User: What chemical problem does this site on adenosylmethionine decarboxylase, from unclassified Candidatus Gracilibacteria, pose for a 93-residue minibinder?

Target: MKGTHIISDLKEINFKNLKLDEKALKDFLSEIISKNGLTELGNYYHTFGKNNEITAVVALAESHISIHTWPEFSYVSLDIFVCNLKNDNSQKAKNIFYEILKFFGCKKYDYKELKRII

Starting binder: GEAEMLRILEEVQEADRMFARALANAKSPRERILVIMEMVRVYRQIYDRLPPVAEGEAEERDDGTVILNVEVNGDRYEIIIREHDEEDEEAHQ

Structure prediction before any mutation:
């Protein structure tokens, strides 16, 4: 199985301006998944702690998106995998990543990407 | 260093084999999500050891992001050089 796997640390996120909740995140992720022609198979969203930390895991056809927010640290942990079954879908993975950057208003981040060949 | 990169890539390949099997055996979206949650934890631990260096074939986006291939002793990886300035000072940013 081939795919593009992006893991990123989004830093200095202004959560006060975002007013983020599960619905807002779910609506956004559903929109960018549809825009990129990906099929959602299932999802898991959970808000925990007194700091409104959100965990989102979205199962796609042979792919996934996972987001974990840490408002008290102004931080988001991001994991994106897009499978390249018949086509190179690396552009879809990148498009999703940059849409997520825009959504969080992120200007500072670490970025690690490995293409995989199994 | 190079030896650390090779260890990281070996761990990624082993994790890929294990999770490809787990995903193939998942019989519902819920089982798939549970596998993905474990994947995220495992790959995070591995990727945290990757250097922040990016190399690849040049592909520039409107925001100036460049895609590079990383080659270490004949092993090939693709790494993205990020750029996150608010305004582009180059032709493609």
């Amino acid at each position: 199985m081939k795919g593009t796997h992006i893991i990123s640390d989004l830093k200095e996120i202004n959560f006060k301006n975002l007013k983020l909740d599960e619905k807002a995140l779910k609506d956004f992720l559903s929109e960018i998944i549809s825009k990129n022609g990906l099929t959602e198979l299932g999802n898991y969203y959970h808000t925990f702690g007194k700091n409104n930390e959100i965990t989102a895991v979205v199962a796609l056809a042979e792919s996934h998106i996972s987001i974990h927010t840490w408002p008290e640290f102004s931080y988001v942990s991001l994991d994106i995998f897009v499978c390249n079954l018949k086509n190179d879908n690396s552009q879809k993975a990148k498009n999703i990543f940059y849409e997520i950057l825009k959504f969080f208003g992120c200007k500072k981040y670490d970025y690690k990407e490995l293409k995989r060949i199994i | 260093g190079e030896a650390e990169m090779l260890r990281i890539l070996e761990e990624v390949q082993e994790a890929d084999r294990m999770f490809a099997r787990a995903l193939a055996n998942a019989k519902s979206p819920r089982e798939r999500i549970l596998v993905i949650m474990e994947m995220v934890r495992v790959y995070r631990q591995i990727y945290d050891r990757l250097p922040p260096v990016a190399e690849g074939e040049a592909e520039e986006r409107d925001d100036g992001t460049v895609i590079l291939n990383v080659e270490v002793n004949g092993d090939r990886y693709e790494i993205i050089i990020r750029e996150h300035d608010e305004e582009d000072e180059e032709a493609h940013q």

Expert: The site is mostly beta strands, where greasy side chains such as Ile7, Val57 and Leu114 lie among charged ones such as Asp9, Lys112 and Arg116. A binder has to cover the former while leaving the latter with water or a polar partner. Every structure and outcome here is a computational prediction, not an experimental observation. Each round makes swaps in the reference, meaning the best binder so far, and is compared with it.

User: Is the D16F/I80F variant predicted to bind more tightly than the starting design?

Expert: No, far less tightly in the prediction, so the start remains the reference. Asp16, on the binder's first helix, forms a salt bridge with target Arg116 and touches Ile118, while Ile80, on its third strand, rests against target Tyr111. The variant has no reliable modelled placement. Losing the charge pair may hurt, but neither swap can be singled out.

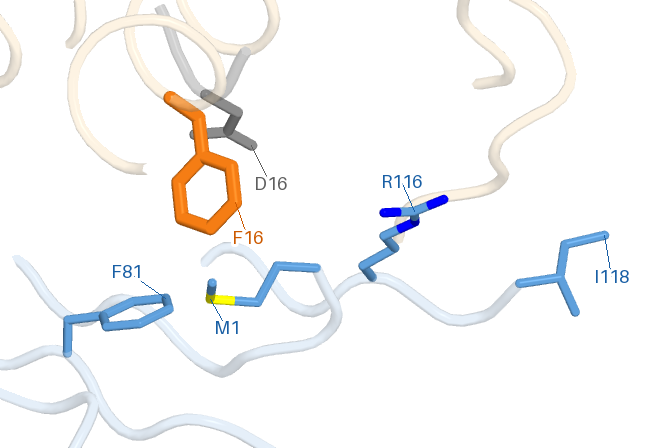
D16F, with the old side chain in gray, the new in orange, and target Met1, Phe81, Arg116 and Ile118 in blue. Only one of the repeated predictions is pictured each time, with dashes for its possible hydrogen bonds; the text counts only contacts that most of the models share.

User: What does D75I do to the strength of the complex?

Expert: It is predicted to strengthen it, and this variant becomes the reference. Asp75, on the binder's third strand, has no stable target contact, and Ile75 only grazes target Ile117. However, the binder shifts. Its Arg76 gains a backbone hydrogen bond with target Ile117, its Tyr77 meets target Arg116, and its Tyr43 meets target Met1. Binder Val12 and Leu50 lose touch with target Arg116 and Leu114, respectively. The benefit probably owes more to this repositioning than to the isoleucine's own contact.

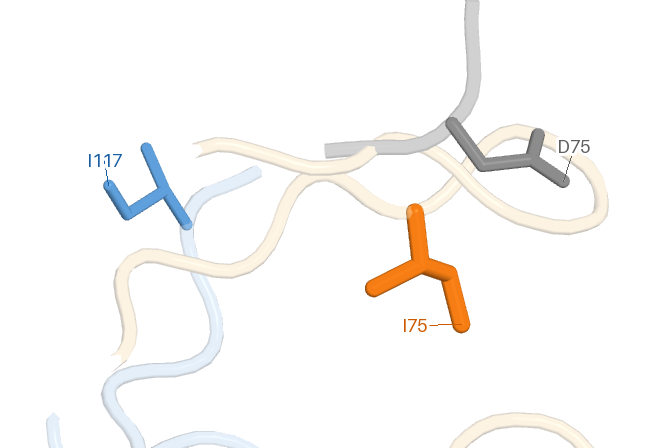
D75I near target Ile117, with the old binder overlaid on the new pose.

User: Does the I36W/H84W variant still hold onto the target as well as before?

Expert: No, its computed hold is much weaker, and both swaps are dropped. Ile36, on the binder's second helix, nestles against target Val57, Ala59 and His64. Trp36 trades Val57 for Ser63, and binder Asp16, Pro29 and Arg32 lose packing, though binder Val40 gains some. On the third strand, Trp84 keeps histidine's backbone bond and contact with target Tyr109. A rigid ring crowding position 36 is a plausible cause, but this round does not isolate it.

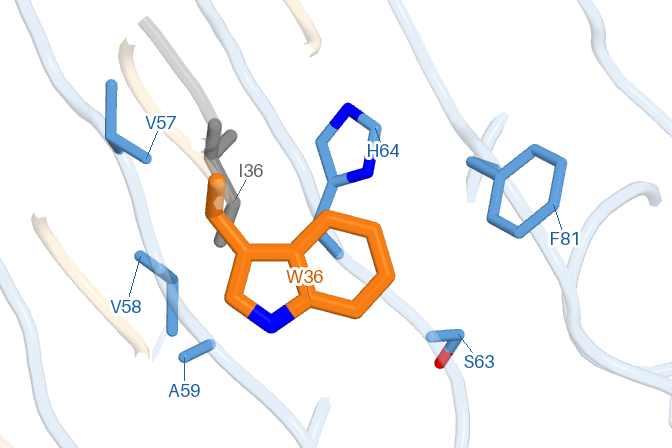
I36W among target Val57, Ala59, Ser63 and His64.

User: After F19V/I80H, does binding go down?

Expert: Yes, predicted binding goes down, so the reference stands. Phe19, on the binder's first helix, touches target Met1, which the shorter valine does not steadily reach. His80 keeps isoleucine's backbone bond and packing with target Glu113. New contacts from binder Met39 to target His64 and binder Arg82 to target Tyr109 do not make up the difference. Either the lost ring or the more polar strand residue could be responsible.

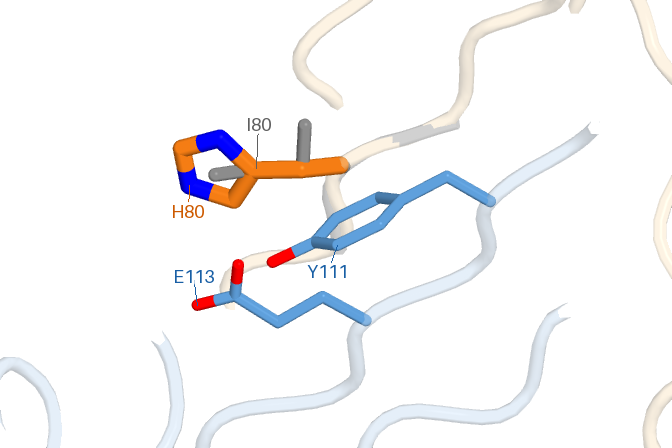
I80H beside target Tyr111 and Glu113.

User: Does I36R/R76D bind more tightly than the reference?

Expert: No, it is modelled to bind about as tightly, and is not kept. Binder Arg36 gives up target Val57 and Ala59 but lies against Ser63 and hydrogen bonds to His64. Binder Asp76 preserves the backbone bond to target Ile117. Elsewhere, binder Pro29 and Arg32 lose packing, while binder Tyr47 gains a hydrogen bond to target Arg116. A flexible arginine may let new polar contacts offset the lost greasy ones.

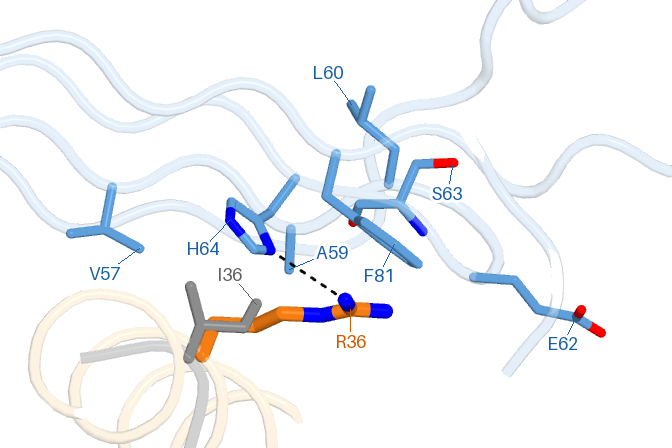
I36R with target Val57, Ala59, Ser63 and His64.

User: How does Y47F/H84Y affect the strength of the complex?

Expert: It strengthens the modelled complex, and both swaps join D75I in the reference. On the binder's second helix, Phe47 loses tyrosine's hydrogen bond to target His5 but still sits against His5, Ile7 and Leu114. It also leans on target Lys112 while keeping the backbone hydrogen bond there. Binder Tyr84 retains its pairing with target Tyr109 and adds contact with Lys107, and binder Arg82 gains a hydrogen bond to that same Tyr109. Aromatic rings can cover the hydrocarbon stems of lysines, which may help at either position, but the credit cannot be divided.

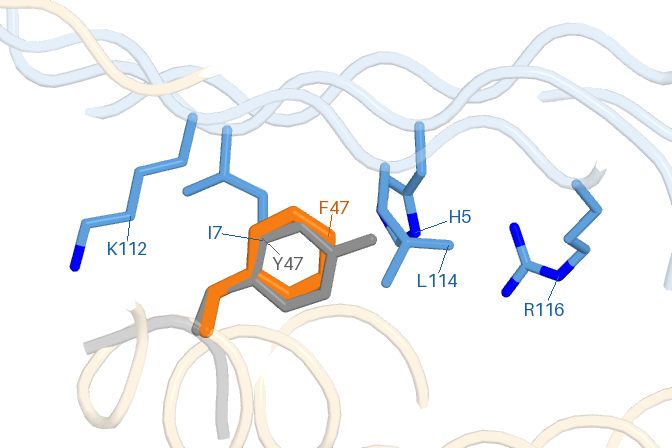
Y47F among target His5, Ile7, Lys112, Leu114 and Arg116.

User: Does the binder hold on as well with P29I?

Expert: Yes, about as well by prediction, and the reference keeps proline. Pro29, early in the binder's second helix, touches target Leu41. Isoleucine reaches Gly42 too, but binder Ile33 loses contact with target Ala59, so the packing seems merely redistributed.

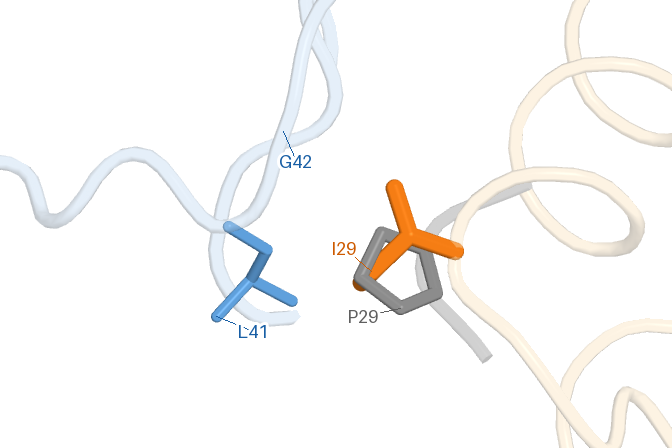
P29I next to target Leu41 and Gly42.

User: Does binding fall after R76Q?

Expert: No, computed binding stays level, and the swap is set aside. Binder Gln76 lies against target Ile117 and pairs with its backbone, just as arginine does. A bond between main chains needs no particular side-chain charge, which probably explains the tolerance.

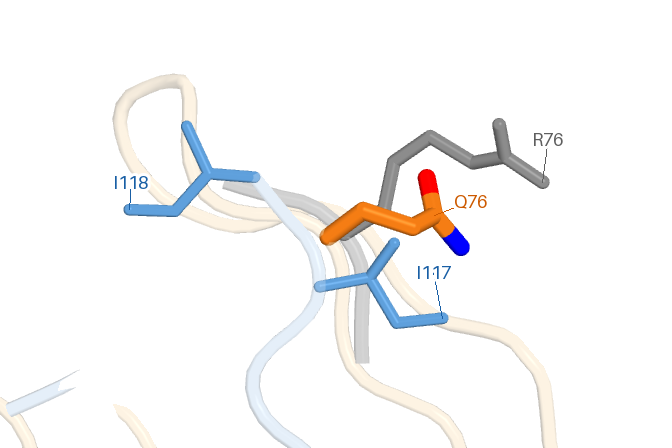
R76Q alongside target Ile117 and Ile118.

User: Is the Y77H variant a tighter binder than the reference?

Expert: No, it is predicted to be far weaker, and is discarded. Tyr77, on the binder's third strand, spans target Leu114 and Arg116. Histidine keeps only Leu114, and a new contact between binder Leu50 and target Lys112 does not compensate. The larger tyrosine ring likely suits this spot because it can cover the leucine and still reach the arginine.

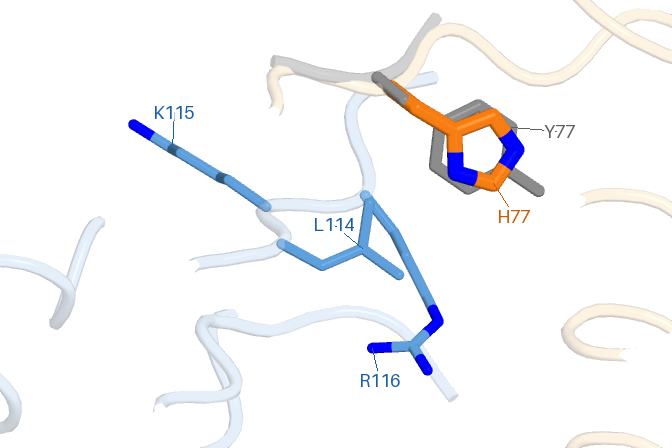
Y77H with target Leu114, Lys115 and Arg116.

User: What happens to the strength of the complex with V12I?

Expert: Nothing notable in the prediction, so valine stays. Val12, on the binder's first helix, rests on target Leu114, whereas isoleucine only brushes Leu114 and Arg116. The extra carbon apparently finds no useful space to fill.

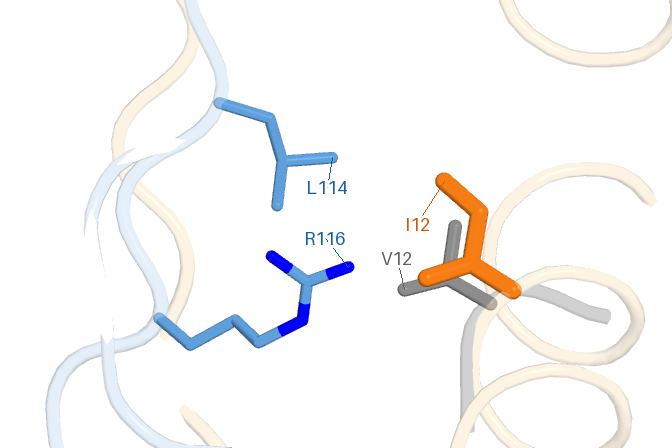
V12I near target Leu114 and Arg116.

User: Does L34A/R76Q keep its hold on the target?

Expert: Yes, its expected hold is about the same, and neither swap is carried forward. Position 34, on the binder's second helix, makes no lasting target contact as leucine or alanine. Binder Gln76 again keeps the backbone bond and packing with target Ile117, so the target sees little difference.

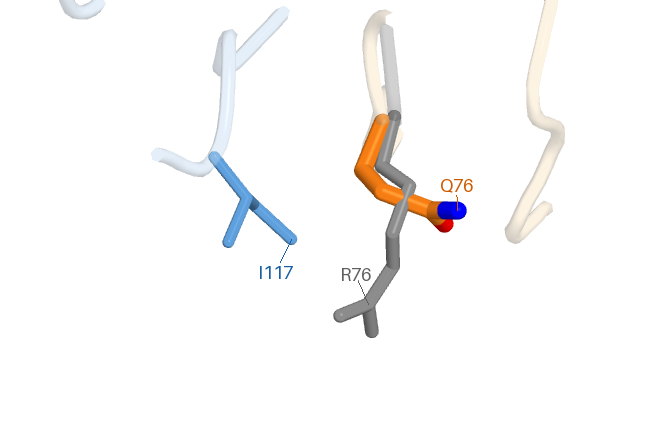
R76Q beside target Ile117.

User: With E86H, does binding drop?

Expert: No, modelled binding stays level, and the reference is unchanged. Glu86, in the binder's third helix, touches target Lys107 and bonds to its backbone. Histidine does both too, suggesting that the negative charge matters little despite the neighbouring lysine.

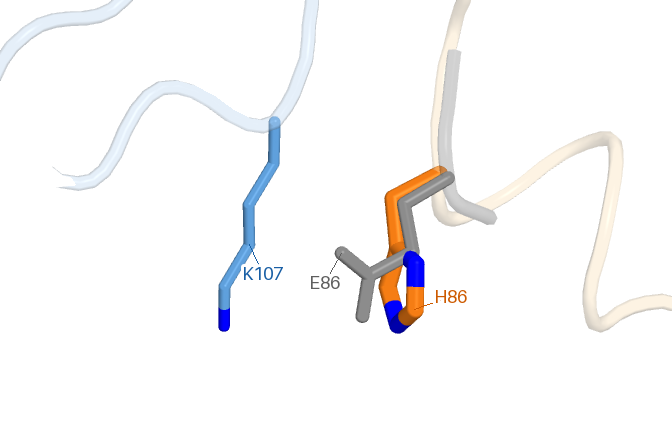
E86H next to target Lys107.

User: Does the combination P29I/R76Q bind more tightly than the reference?

Expert: No, about as tightly by prediction, so it is not adopted. Binder Ile29 again touches target Gly42 as well as Leu41, and binder Gln76 maintains the pairing with target Ile117. Each swap is neutral alone, and together they show no sign of cooperating.

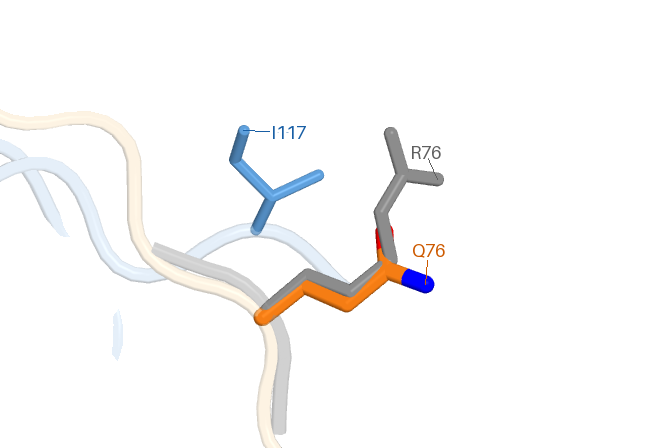
R76Q with target Ile117.

User: What does E83T do to the complex's strength?

Expert: Nothing notable is predicted, and glutamate stays. Glu83, on the binder's third strand, sits near the like charge of target Asp110, and threonine replaces that pairing with a hydrogen bond. This looks favorable chemically, so the contacts do not explain the flat result.

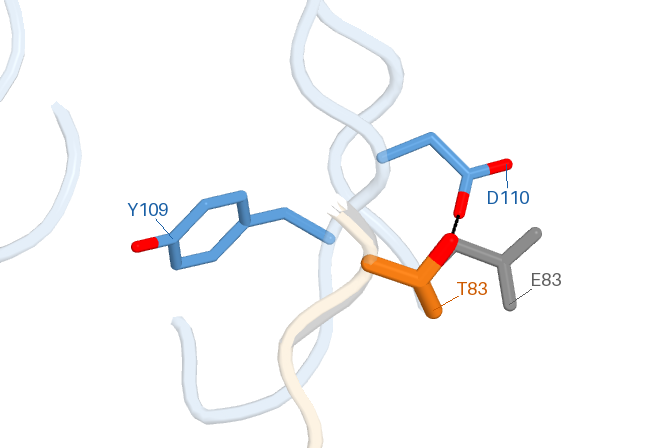
E83T near target Tyr109 and Asp110.

User: Does the R76E variant hold on as well as the reference?

Expert: Yes, its computed hold is much the same, and arginine is retained. Binder Glu76 keeps the backbone bond and contact with target Ile117, although binder Met39 loses touch with target Met1. Even reversing the charge is tolerated, which supports a mainly backbone role here.

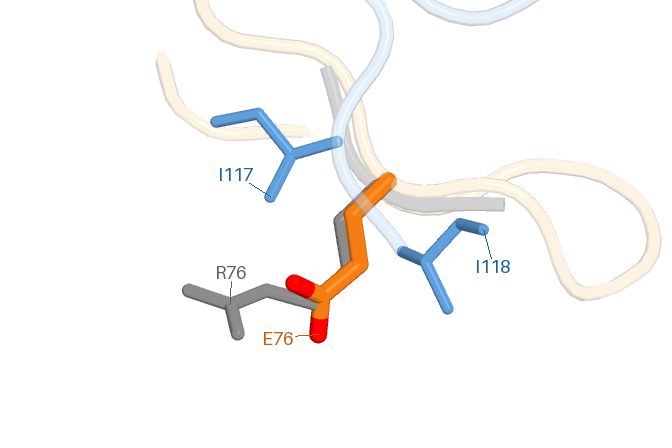
R76E alongside target Ile117 and Ile118.

User: Does binding decline after I36W/Y77H?

Expert: Yes, predicted binding falls sharply, and the pair is rejected. In the reference, binder Ile36 covers target Val57, Ala59 and His64, and binder Tyr77 covers target Leu114 and Arg116. The variant cannot be placed with confidence, so its contacts are unknown. Y77H is very damaging alone, which leaves the tryptophan's share uncertain.

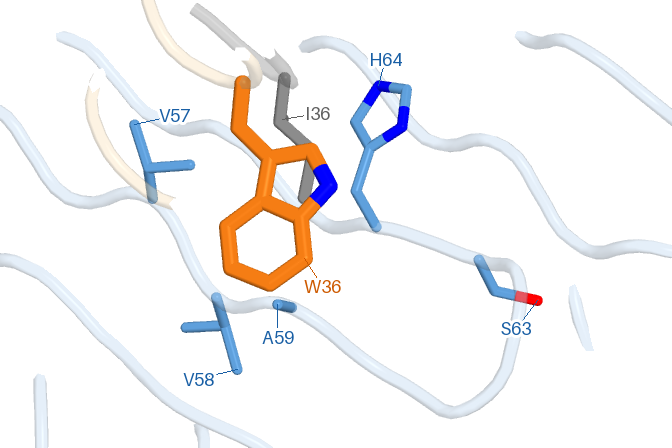
I36W with target Val57, Val58, Ala59, Ser63 and His64.

User: Does I33V give tighter binding than the reference?

Expert: No, modelled binding is about equally tight, and isoleucine stays. Ile33, on the binder's second helix, contacts target Asn43, Tyr44, Val57 and Ala59. Valine keeps Asn43 and Val57, so a smaller branched hydrophobic residue appears sufficient.

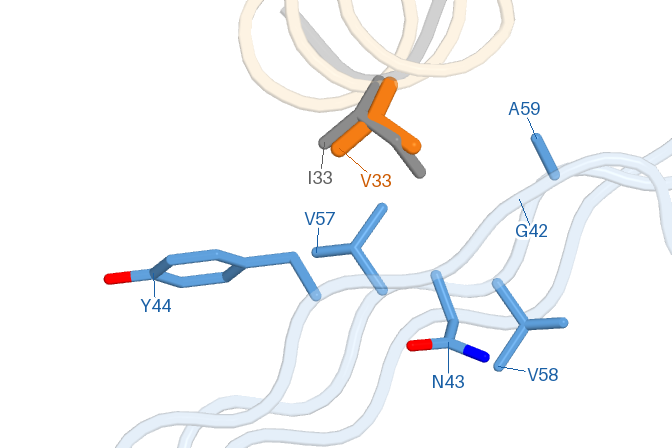
I33V among target Asn43, Tyr44, Val57 and Ala59.

User: How does E86D change the strength of the complex?

Expert: It makes no notable predicted difference, and is not kept. The shorter Asp86 of the binder retains glutamate's contact and backbone bond with target Lys107. As with histidine, the main chain seems to be what counts.

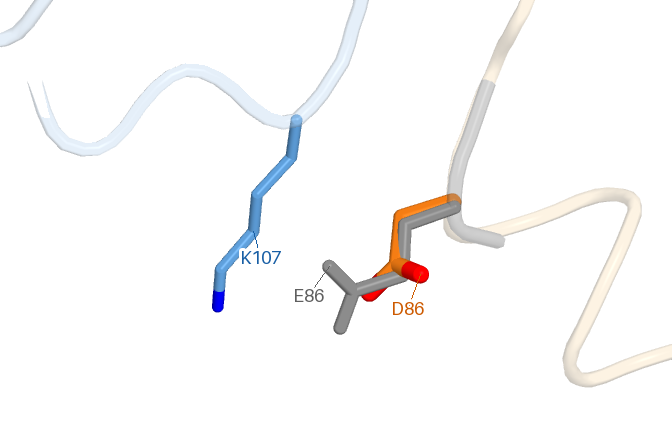
E86D beside target Lys107.

User: Which design comes out best overall?

Expert: The one carrying D75I/Y47F/H84Y. It is predicted to bind far better than the start, and its interface is modelled with confidence.

Final binder: GEAEMLRILEEVQEADRMFARALANAKSPRERILVIMEMVRVYRQIFDRLPPVAEGEAEERDDGTVILNVEVNGIRYEIIIREYDEEDEEAHQ

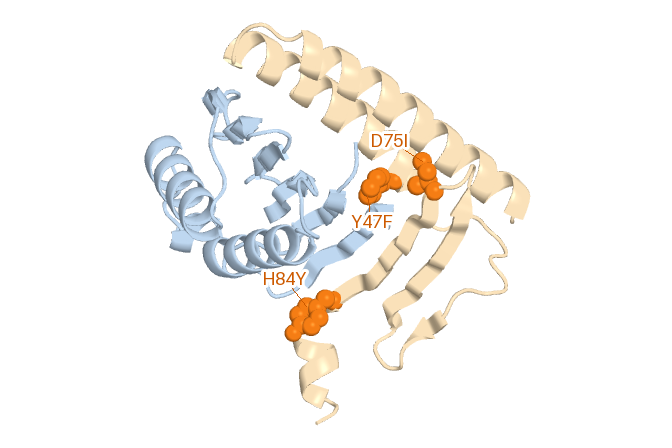
The whole final complex, with the target in pale blue, the binder in pale orange and side chains that differ from the start as orange spheres.

User: What does this target want from a binder?

Expert: The predictions favor a helix laid across the target's sheet and a strand paired along its edge. On the helix, binder Ile33, Ile36 and Met37 cover the patch around target Val57 with aliphatic side chains, and valine also serves at 33. Binder Phe47 sets an aromatic ring among target His5, Ile7, Lys112 and Leu114. Salt bridges join binder Asp16 to target Arg116 and binder Arg44 to target Asp9, though neither is tested alone.

Along the edge, binder positions 76, 78, 80, 82, 84 and 86 bond to the target's backbone from Ile117 to Lys107, and 76 and 86 accept every replacement tried. The clearest side-chain preferences are isoleucine over aspartate at 75, apparently through the pose it encourages, and tyrosine over histidine at 77. Phe47 and Tyr84 are favored as a pair.

The predictions argue against Y77H and against the combinations D16F/I80F, F19V/I80H and I36W/H84W. Taken together, they suggest preserving the strand pairing, keeping a large aromatic ring over target Leu114 and Arg116, and being wary of rigid bulk at binder position 36.